Interviewer: The target, a DUF2190 family protein from Hyphomicrobiales, has this sequence: MKTFIQDGQVVPMTAPAGGVTSGTAYLIGGVVVVAMQDAAVGAKFPAMVDGCMWLPKQPALAIAEGSVLYWDNTNKYLTTTTASNTKCGFAYNGGALAADAQIQIRLYAQSQ

The starting antibody Fv, with heavy chain (HC) and light chain (LC), is: VH: EVQLVESGGVLVKPGGSLKLSCAASGFTFSSYWMSWVRQTPEKRLEWVATIDWDEKYKYYTDDVKGRFTVSRDNARNNLFLQMSHLRSEDTGIYYCSRGTKELYFEFWGRGTTLTVSS VL: DIQMTQSPTSLSVSVGETVTITCRISENVFKYLAWYQQKEGKSPQLLVYAASNLADGVPSRFSGSGSGTQYSLKINSLQSEDFGNYYCQHHLKVPLTFGGGTKVEIK

Where does it sit?

Designer: On two largely nonpolar target loop stretches, P59 to A64 and A96 to D100. Numbering is sequential along each chain, and residues without HC or LC belong to the target. None of these binders has been made or tested; structures and binding effects are predictions.

Interviewer: The first trial combines HC W53F, Y59T and E102D with LC L92Y. HC W53 grazes A99, HC Y59 rests on A60, HC E102 touches L97, and LC L92 packs against A62 with a backbone hydrogen bond. Does this bring stronger predicted binding?

Designer: No, it weakens greatly. No reliable pose emerges, and no single mutation can be blamed. The start remains the baseline, the design to beat.

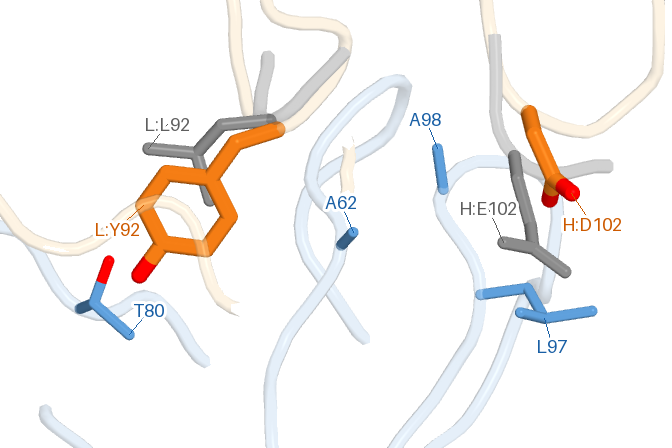
LC L92Y and HC E102D near A62, L97 and A98, with old side chains gray, new ones orange and target residues blue. In every panel, a dashed line is a polar contact in that particular model; the text goes by what most predictions agree on, which may be fewer bonds.

Interviewer: What verdict would you give HC Y59D, E102R and L103E with LC L92I? HC L103, in CDR-H3, lies against A60 and A98.

Designer: Very unfavourable; predicted binding drops sharply and the pose is uncertain. Putting two acids against alanines may be costly, since buried charges need partners.

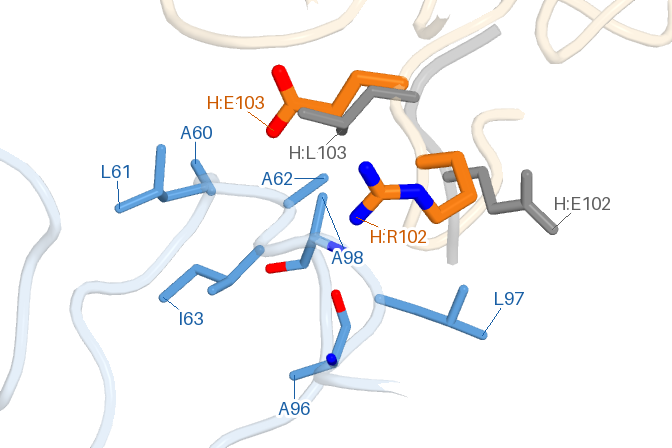
HC L103E and E102R, overlaid on the baseline pose, near A60, L97 and A98.

Interviewer: LC Y32, in CDR-L1, packs against A62. Does the LC Y32L variant lose affinity?

Designer: Yes, predicted affinity is lost, and the model cannot place the antibody reliably. Leucine is hydrophobic, but may lack the reach and flat face of a ring.

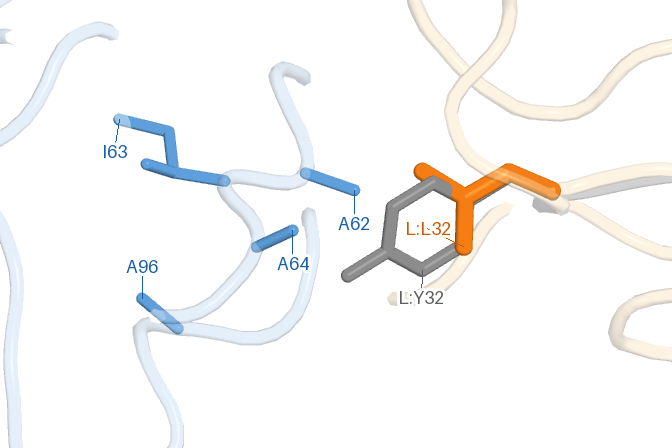
LC Y32L, overlaid on the baseline pose, near A62, I63 and A64.

Interviewer: Do LC Y32H, L92H and K93A bring stronger binding? The first two positions touch A62, and LC K93 touches L61.

Designer: No, modelled binding is far weaker, with no dependable pose. Two polar histidines may suit A62 poorly, though the shortened lysine could also matter.

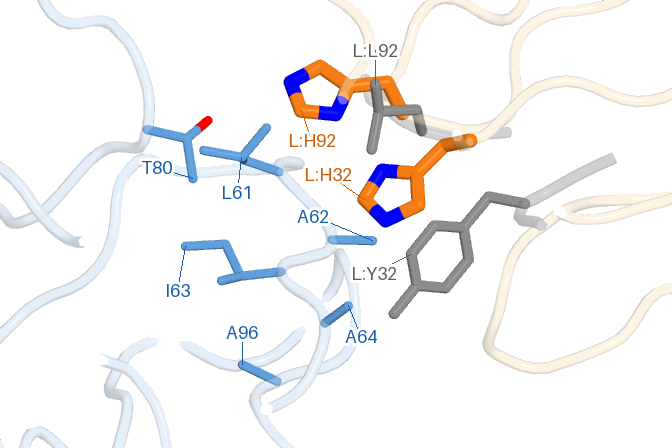
LC L92H and Y32H near L61, A62 and A64.

Interviewer: How do you rate HC W33M and Y57F with LC F30I and Y32T? HC W33 covers A60 and A99, HC Y57 meets P59, LC F30 meets A64, and LC Y32 meets A62.

Designer: Unfavourably; predicted binding falls a long way, and the pose is unresolved. Three aromatic rings disappear together, probably removing much of the surface that covers these alanines.

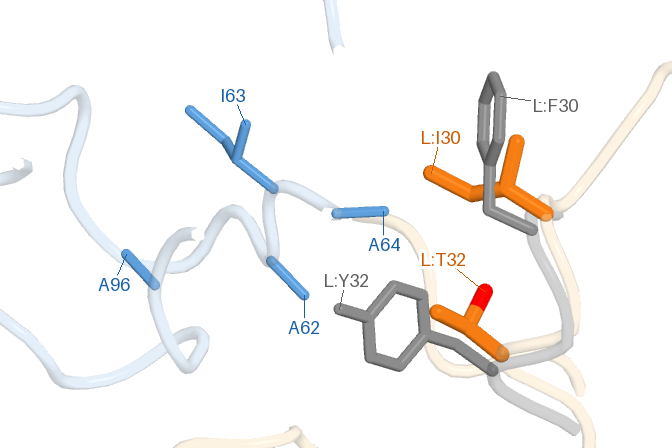
LC Y32T and F30I, overlaid on the baseline pose, near A62 and A64.

Interviewer: Next come HC T100H, K101R and E102S with LC V94I. HC T100 has no steady contact. HC K101 packs on L97 and A99, with backbone hydrogen bonds to A98 and A99, while HC E102 touches L97. LC V94 packs and backbone-bonds with A60. Is affinity lost?

Designer: No, predicted affinity rises, and this becomes the baseline. HC R101 forms a salt bridge with D100, though the A98 bond goes. HC S102 skims L97 and A98, HC H100 has no steady partner, and LC I94 keeps the packing without the bond. The salt bridge is a plausible cause, but it isn't isolated.

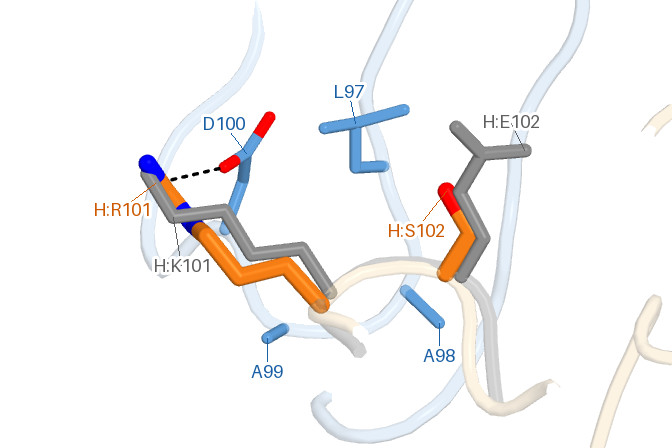
HC K101R and E102S beside L97, A98, A99 and D100.

Interviewer: Does LC Y32F, at the tyrosine against A62, bring stronger binding?

Designer: Yes, stronger predicted binding results, and it joins the baseline. The ring now contacts I63 and A64 too. Dropping the hydroxyl probably lets it settle onto this nonpolar stretch while retaining the flat face leucine lacks.

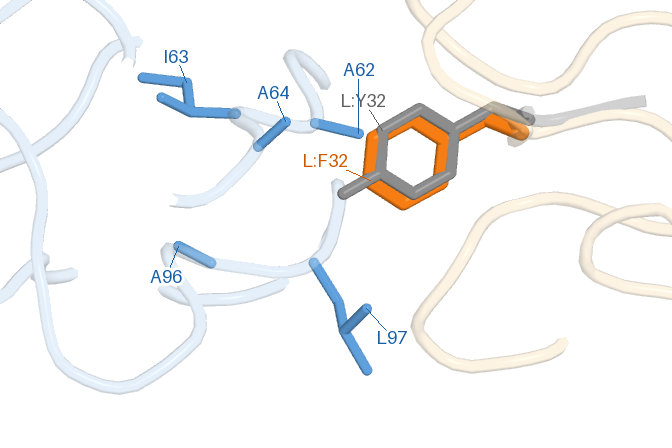
LC Y32F beside A62, I63 and A64.

Interviewer: What is your verdict on HC Y57N, at the CDR-H2 tyrosine resting on P59?

Designer: Strongly unfavourable; computed binding goes down. Asparagine makes no lasting contact. Aromatic rings stack well on proline, and a short amide presumably cannot substitute.

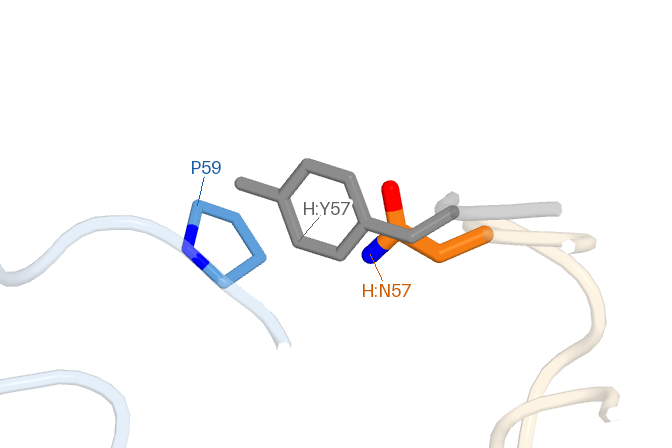
HC Y57N near P59.

Interviewer: HC W53 grazes A99, HC H100 has no steady contact, and LC I94 packs on A60. Does combining HC W53K and H100T with LC I94V lose affinity?

Designer: No, predicted affinity is roughly preserved, and the baseline stays. LC V94 regains the A60 backbone bond and HC T100 brushes A99, while HC K53 has no steady contact and HC R101 stops packing on A99. These shifts may cancel, or each may matter little.

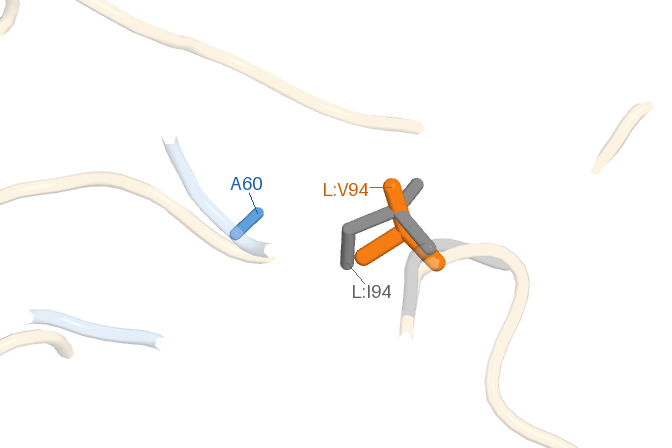
LC I94V beside A60.

Interviewer: Does HC Y57A, replacing the ring on P59, strengthen binding?

Designer: No, predicted binding weakens greatly, and the P59 contact disappears. Polar asparagine and nonpolar alanine both fare badly, suggesting that the missing ring is the problem.

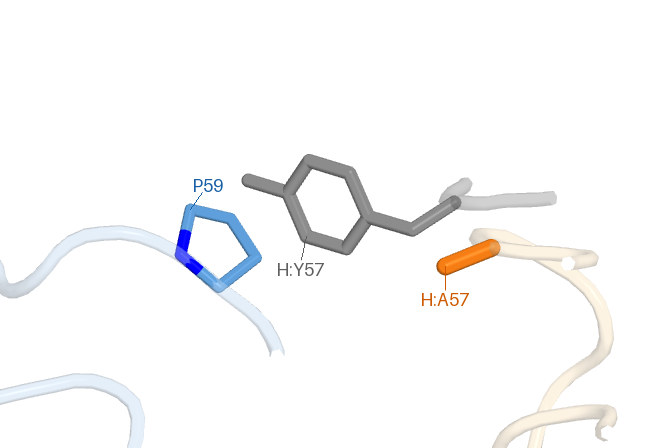
HC Y57A near P59.

Interviewer: What verdict would you give HC W53F alone, where tryptophan just reaches A99?

Designer: Neutral; modelled binding is about flat, so it isn't kept. Phenylalanine makes no steady contact, which suggests that light touch contributes little.

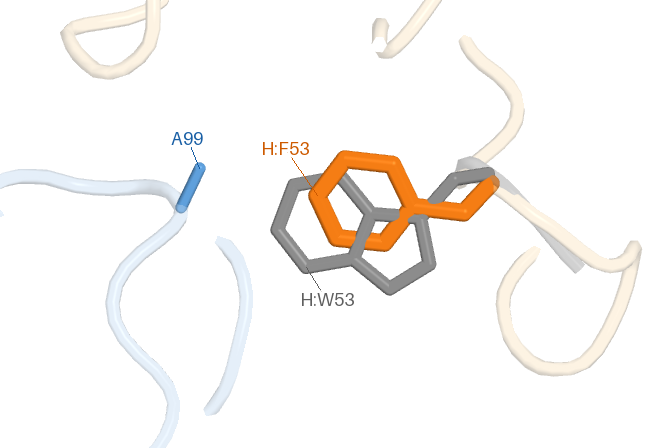
HC W53F near A99.

Interviewer: LC K93, in CDR-L3, packs against L61. Does LC K93I lose affinity?

Designer: Yes, a great deal of predicted affinity is lost. Isoleucine still packs on L61, so the contacts don't explain it. A more hydrophobic residue is no guarantee of improvement, even beside leucine.

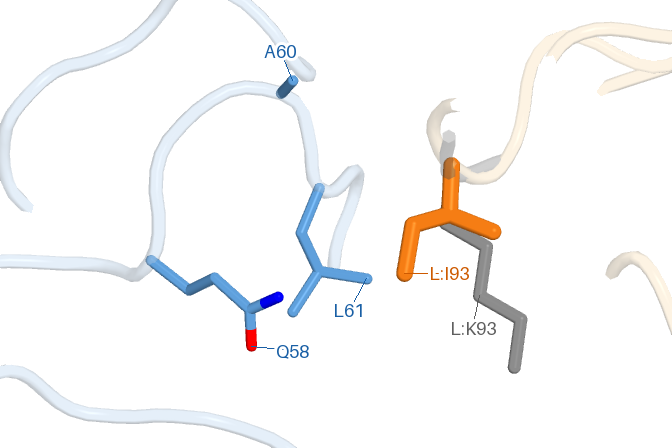
LC K93I near Q58, A60 and L61.

Interviewer: Does HC L103Y with LC F30P, F32A and I94K bring stronger binding? The old residues touch A60 and A98, A64, A62 through A64, and A60, respectively.

Designer: No, expected binding is far weaker, and no trustworthy pose is found. Lost rings, added bulk and a charge beside A60 could each contribute.

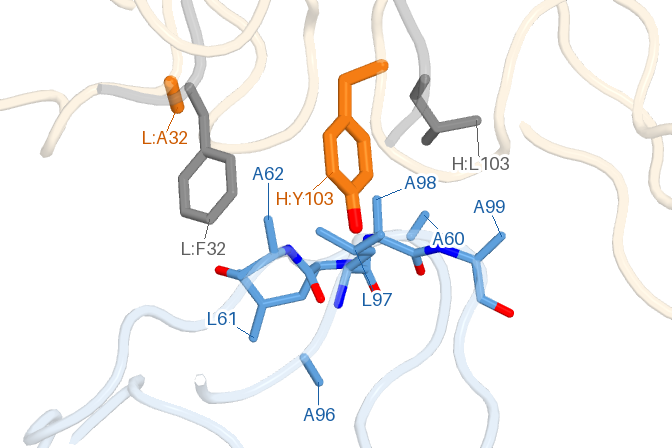
HC L103Y and LC F32A, overlaid on the baseline pose, near A60, A62 and A98.

Interviewer: How do you judge HC W53K, H100T and S102G? HC W53 brushes A99, HC H100 has no steady partner, and HC S102 skims L97 and A98.

Designer: Favourably; predicted binding goes up, giving a new baseline. HC G102 still skims the same pair, HC T100 grazes A99, and HC K53 has no steady contact. LC F32 gains L97, while HC R101 loses its packing on A99 and LC K93 its packing on L61. The first two mutations were neutral alongside LC I94V, which points to glycine without isolating it. It may let the loops nestle closer.

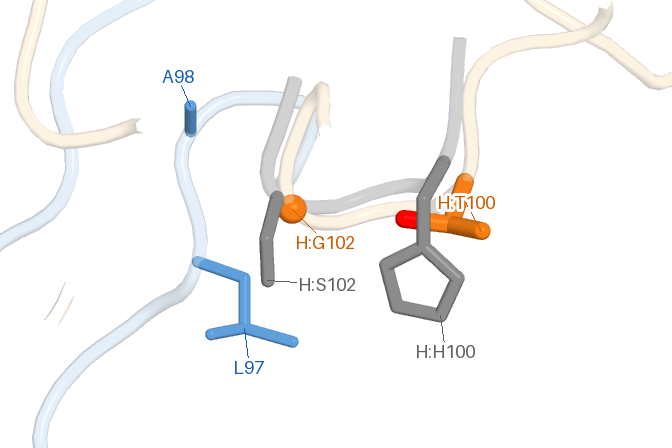
HC S102G and H100T near L97 and A98.

Interviewer: HC L103 now covers A60, A98 and A99, LC L92 holds A62, and LC I94 meets A60. Does HC L103I with LC L92N and I94R lose affinity?

Designer: Yes, predicted affinity falls steeply, leaving the pose in doubt. An amide and a charge may be poor partners for these alanines.

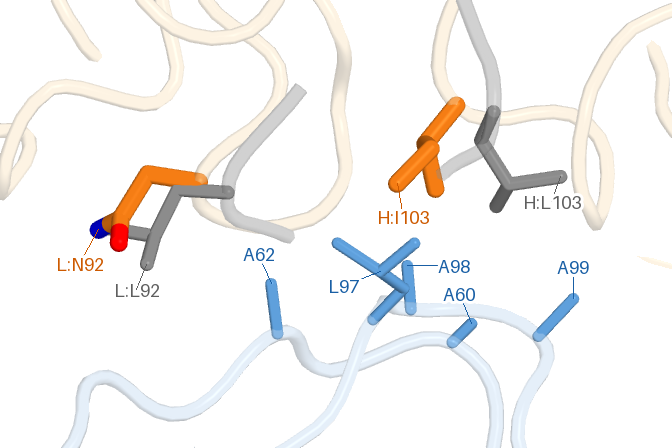
LC L92N and HC L103I, overlaid on the baseline pose, near A60, A62 and A98.

Interviewer: Do HC Y57V and R101K with LC F32Y and H91N strengthen binding? HC Y57 rests on P59, HC R101 bridges to D100, LC F32 spans A62 to A64 and L97, and LC H91 grazes A62 and A98.

Designer: No, computed binding weakens greatly, without a reliable pose. This removes the ring on P59 and reverses two retained mutations, so it says little about LC H91N.

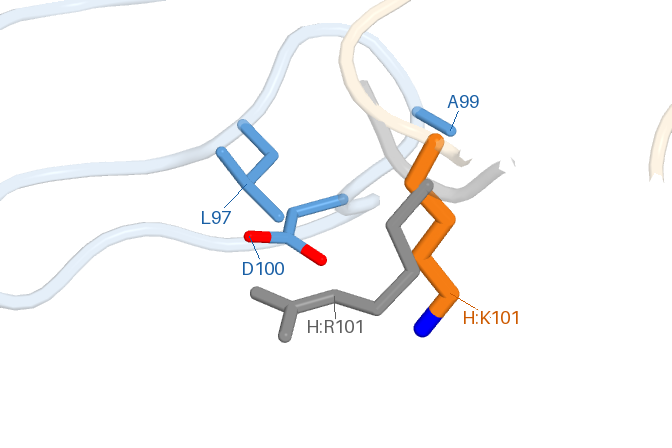
HC R101K near L97, A99 and D100.

Interviewer: What verdict would you give HC G102F, where glycine lightly touches L97 and A98?

Designer: Very unfavourable; predicted binding drops and the model settles on no convincing pose. There may be no room for a ring, or the loop may need glycine's backbone freedom.

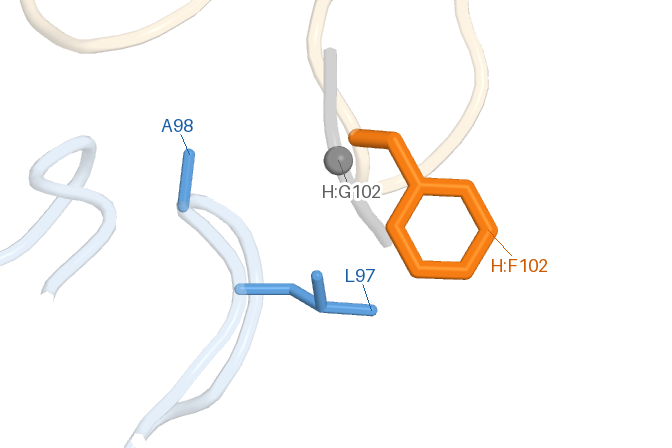
HC G102F near L97 and A98.

Interviewer: Does combining HC T100N, G102L and L103I lose affinity? The old residues graze A99, skim L97 and A98, and cover A60, A98 and A99, respectively.

Designer: Yes, the predicted loss is large. HC N100 and HC I103 keep their predecessors' contacts. HC L102 packs on L97, but LC F32 no longer does. Leucine may displace a more useful contact, though the other mutations could share the blame.

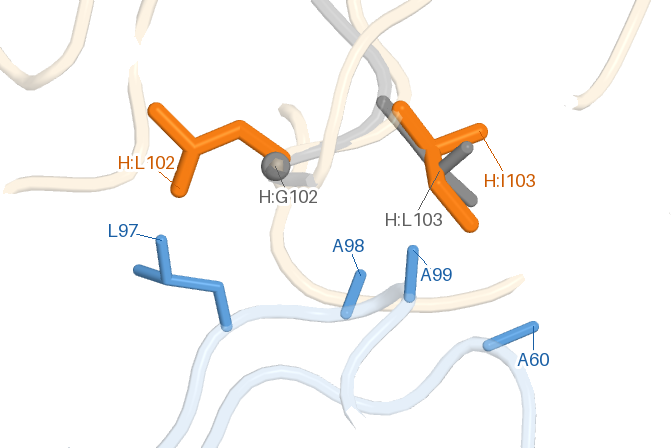
HC L103I and G102L near A60, L97, A98 and A99.

Interviewer: Which design comes out best?

Designer: The one carrying HC W53K, K101R and E102G with LC Y32F and V94I. It has a confidently modelled interface and far stronger predicted binding than the start. Its sequence is: VH: EVQLVESGGVLVKPGGSLKLSCAASGFTFSSYWMSWVRQTPEKRLEWVATIDKDEKYKYYTDDVKGRFTVSRDNARNNLFLQMSHLRSEDTGIYYCSRGTRGLYFEFWGRGTTLTVSS VL: DIQMTQSPTSLSVSVGETVTITCRISENVFKFLAWYQQKEGKSPQLLVYAASNLADGVPSRFSGSGSGTQYSLKINSLQSEDFGNYYCQHHLKIPLTFGGGTKVEIK

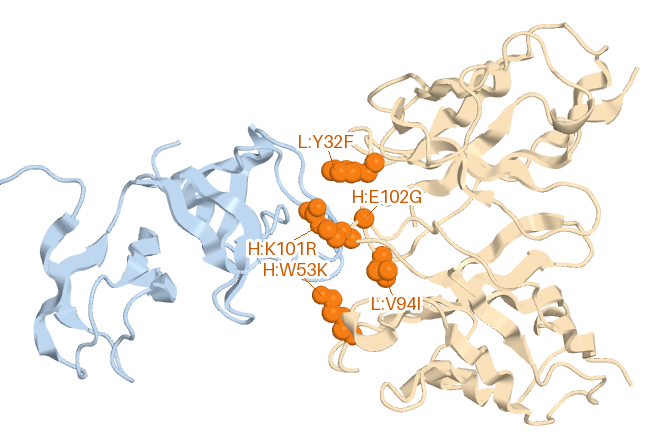
The final complex, with the target pale blue, the binder pale orange and side chains that differ from the start as orange spheres.

Interviewer: What does this target want from a binder?

Designer: The predictions favour nonpolar cover for its alanine-rich loops. Single mutations support an aromatic ring at HC 57 against P59, and phenylalanine at LC 32 across A62 to A64. HC W33, Y59 and L103 and LC I94 surround A60, LC F30 covers A64, and LC L92 packs and backbone-bonds with A62, although these positions change only in combinations.

On the other loop, they favour arginine at HC 101, pairing with D100 and backbone-bonding to A98 and A99, beside a tiny residue at HC 102, preferably glycine. HC 53 appears tolerant. Avoid bulk at HC 102, removing the rings at HC 57 or LC 32, isoleucine in place of LC K93 and, more tentatively, polar or charged side chains against the alanines.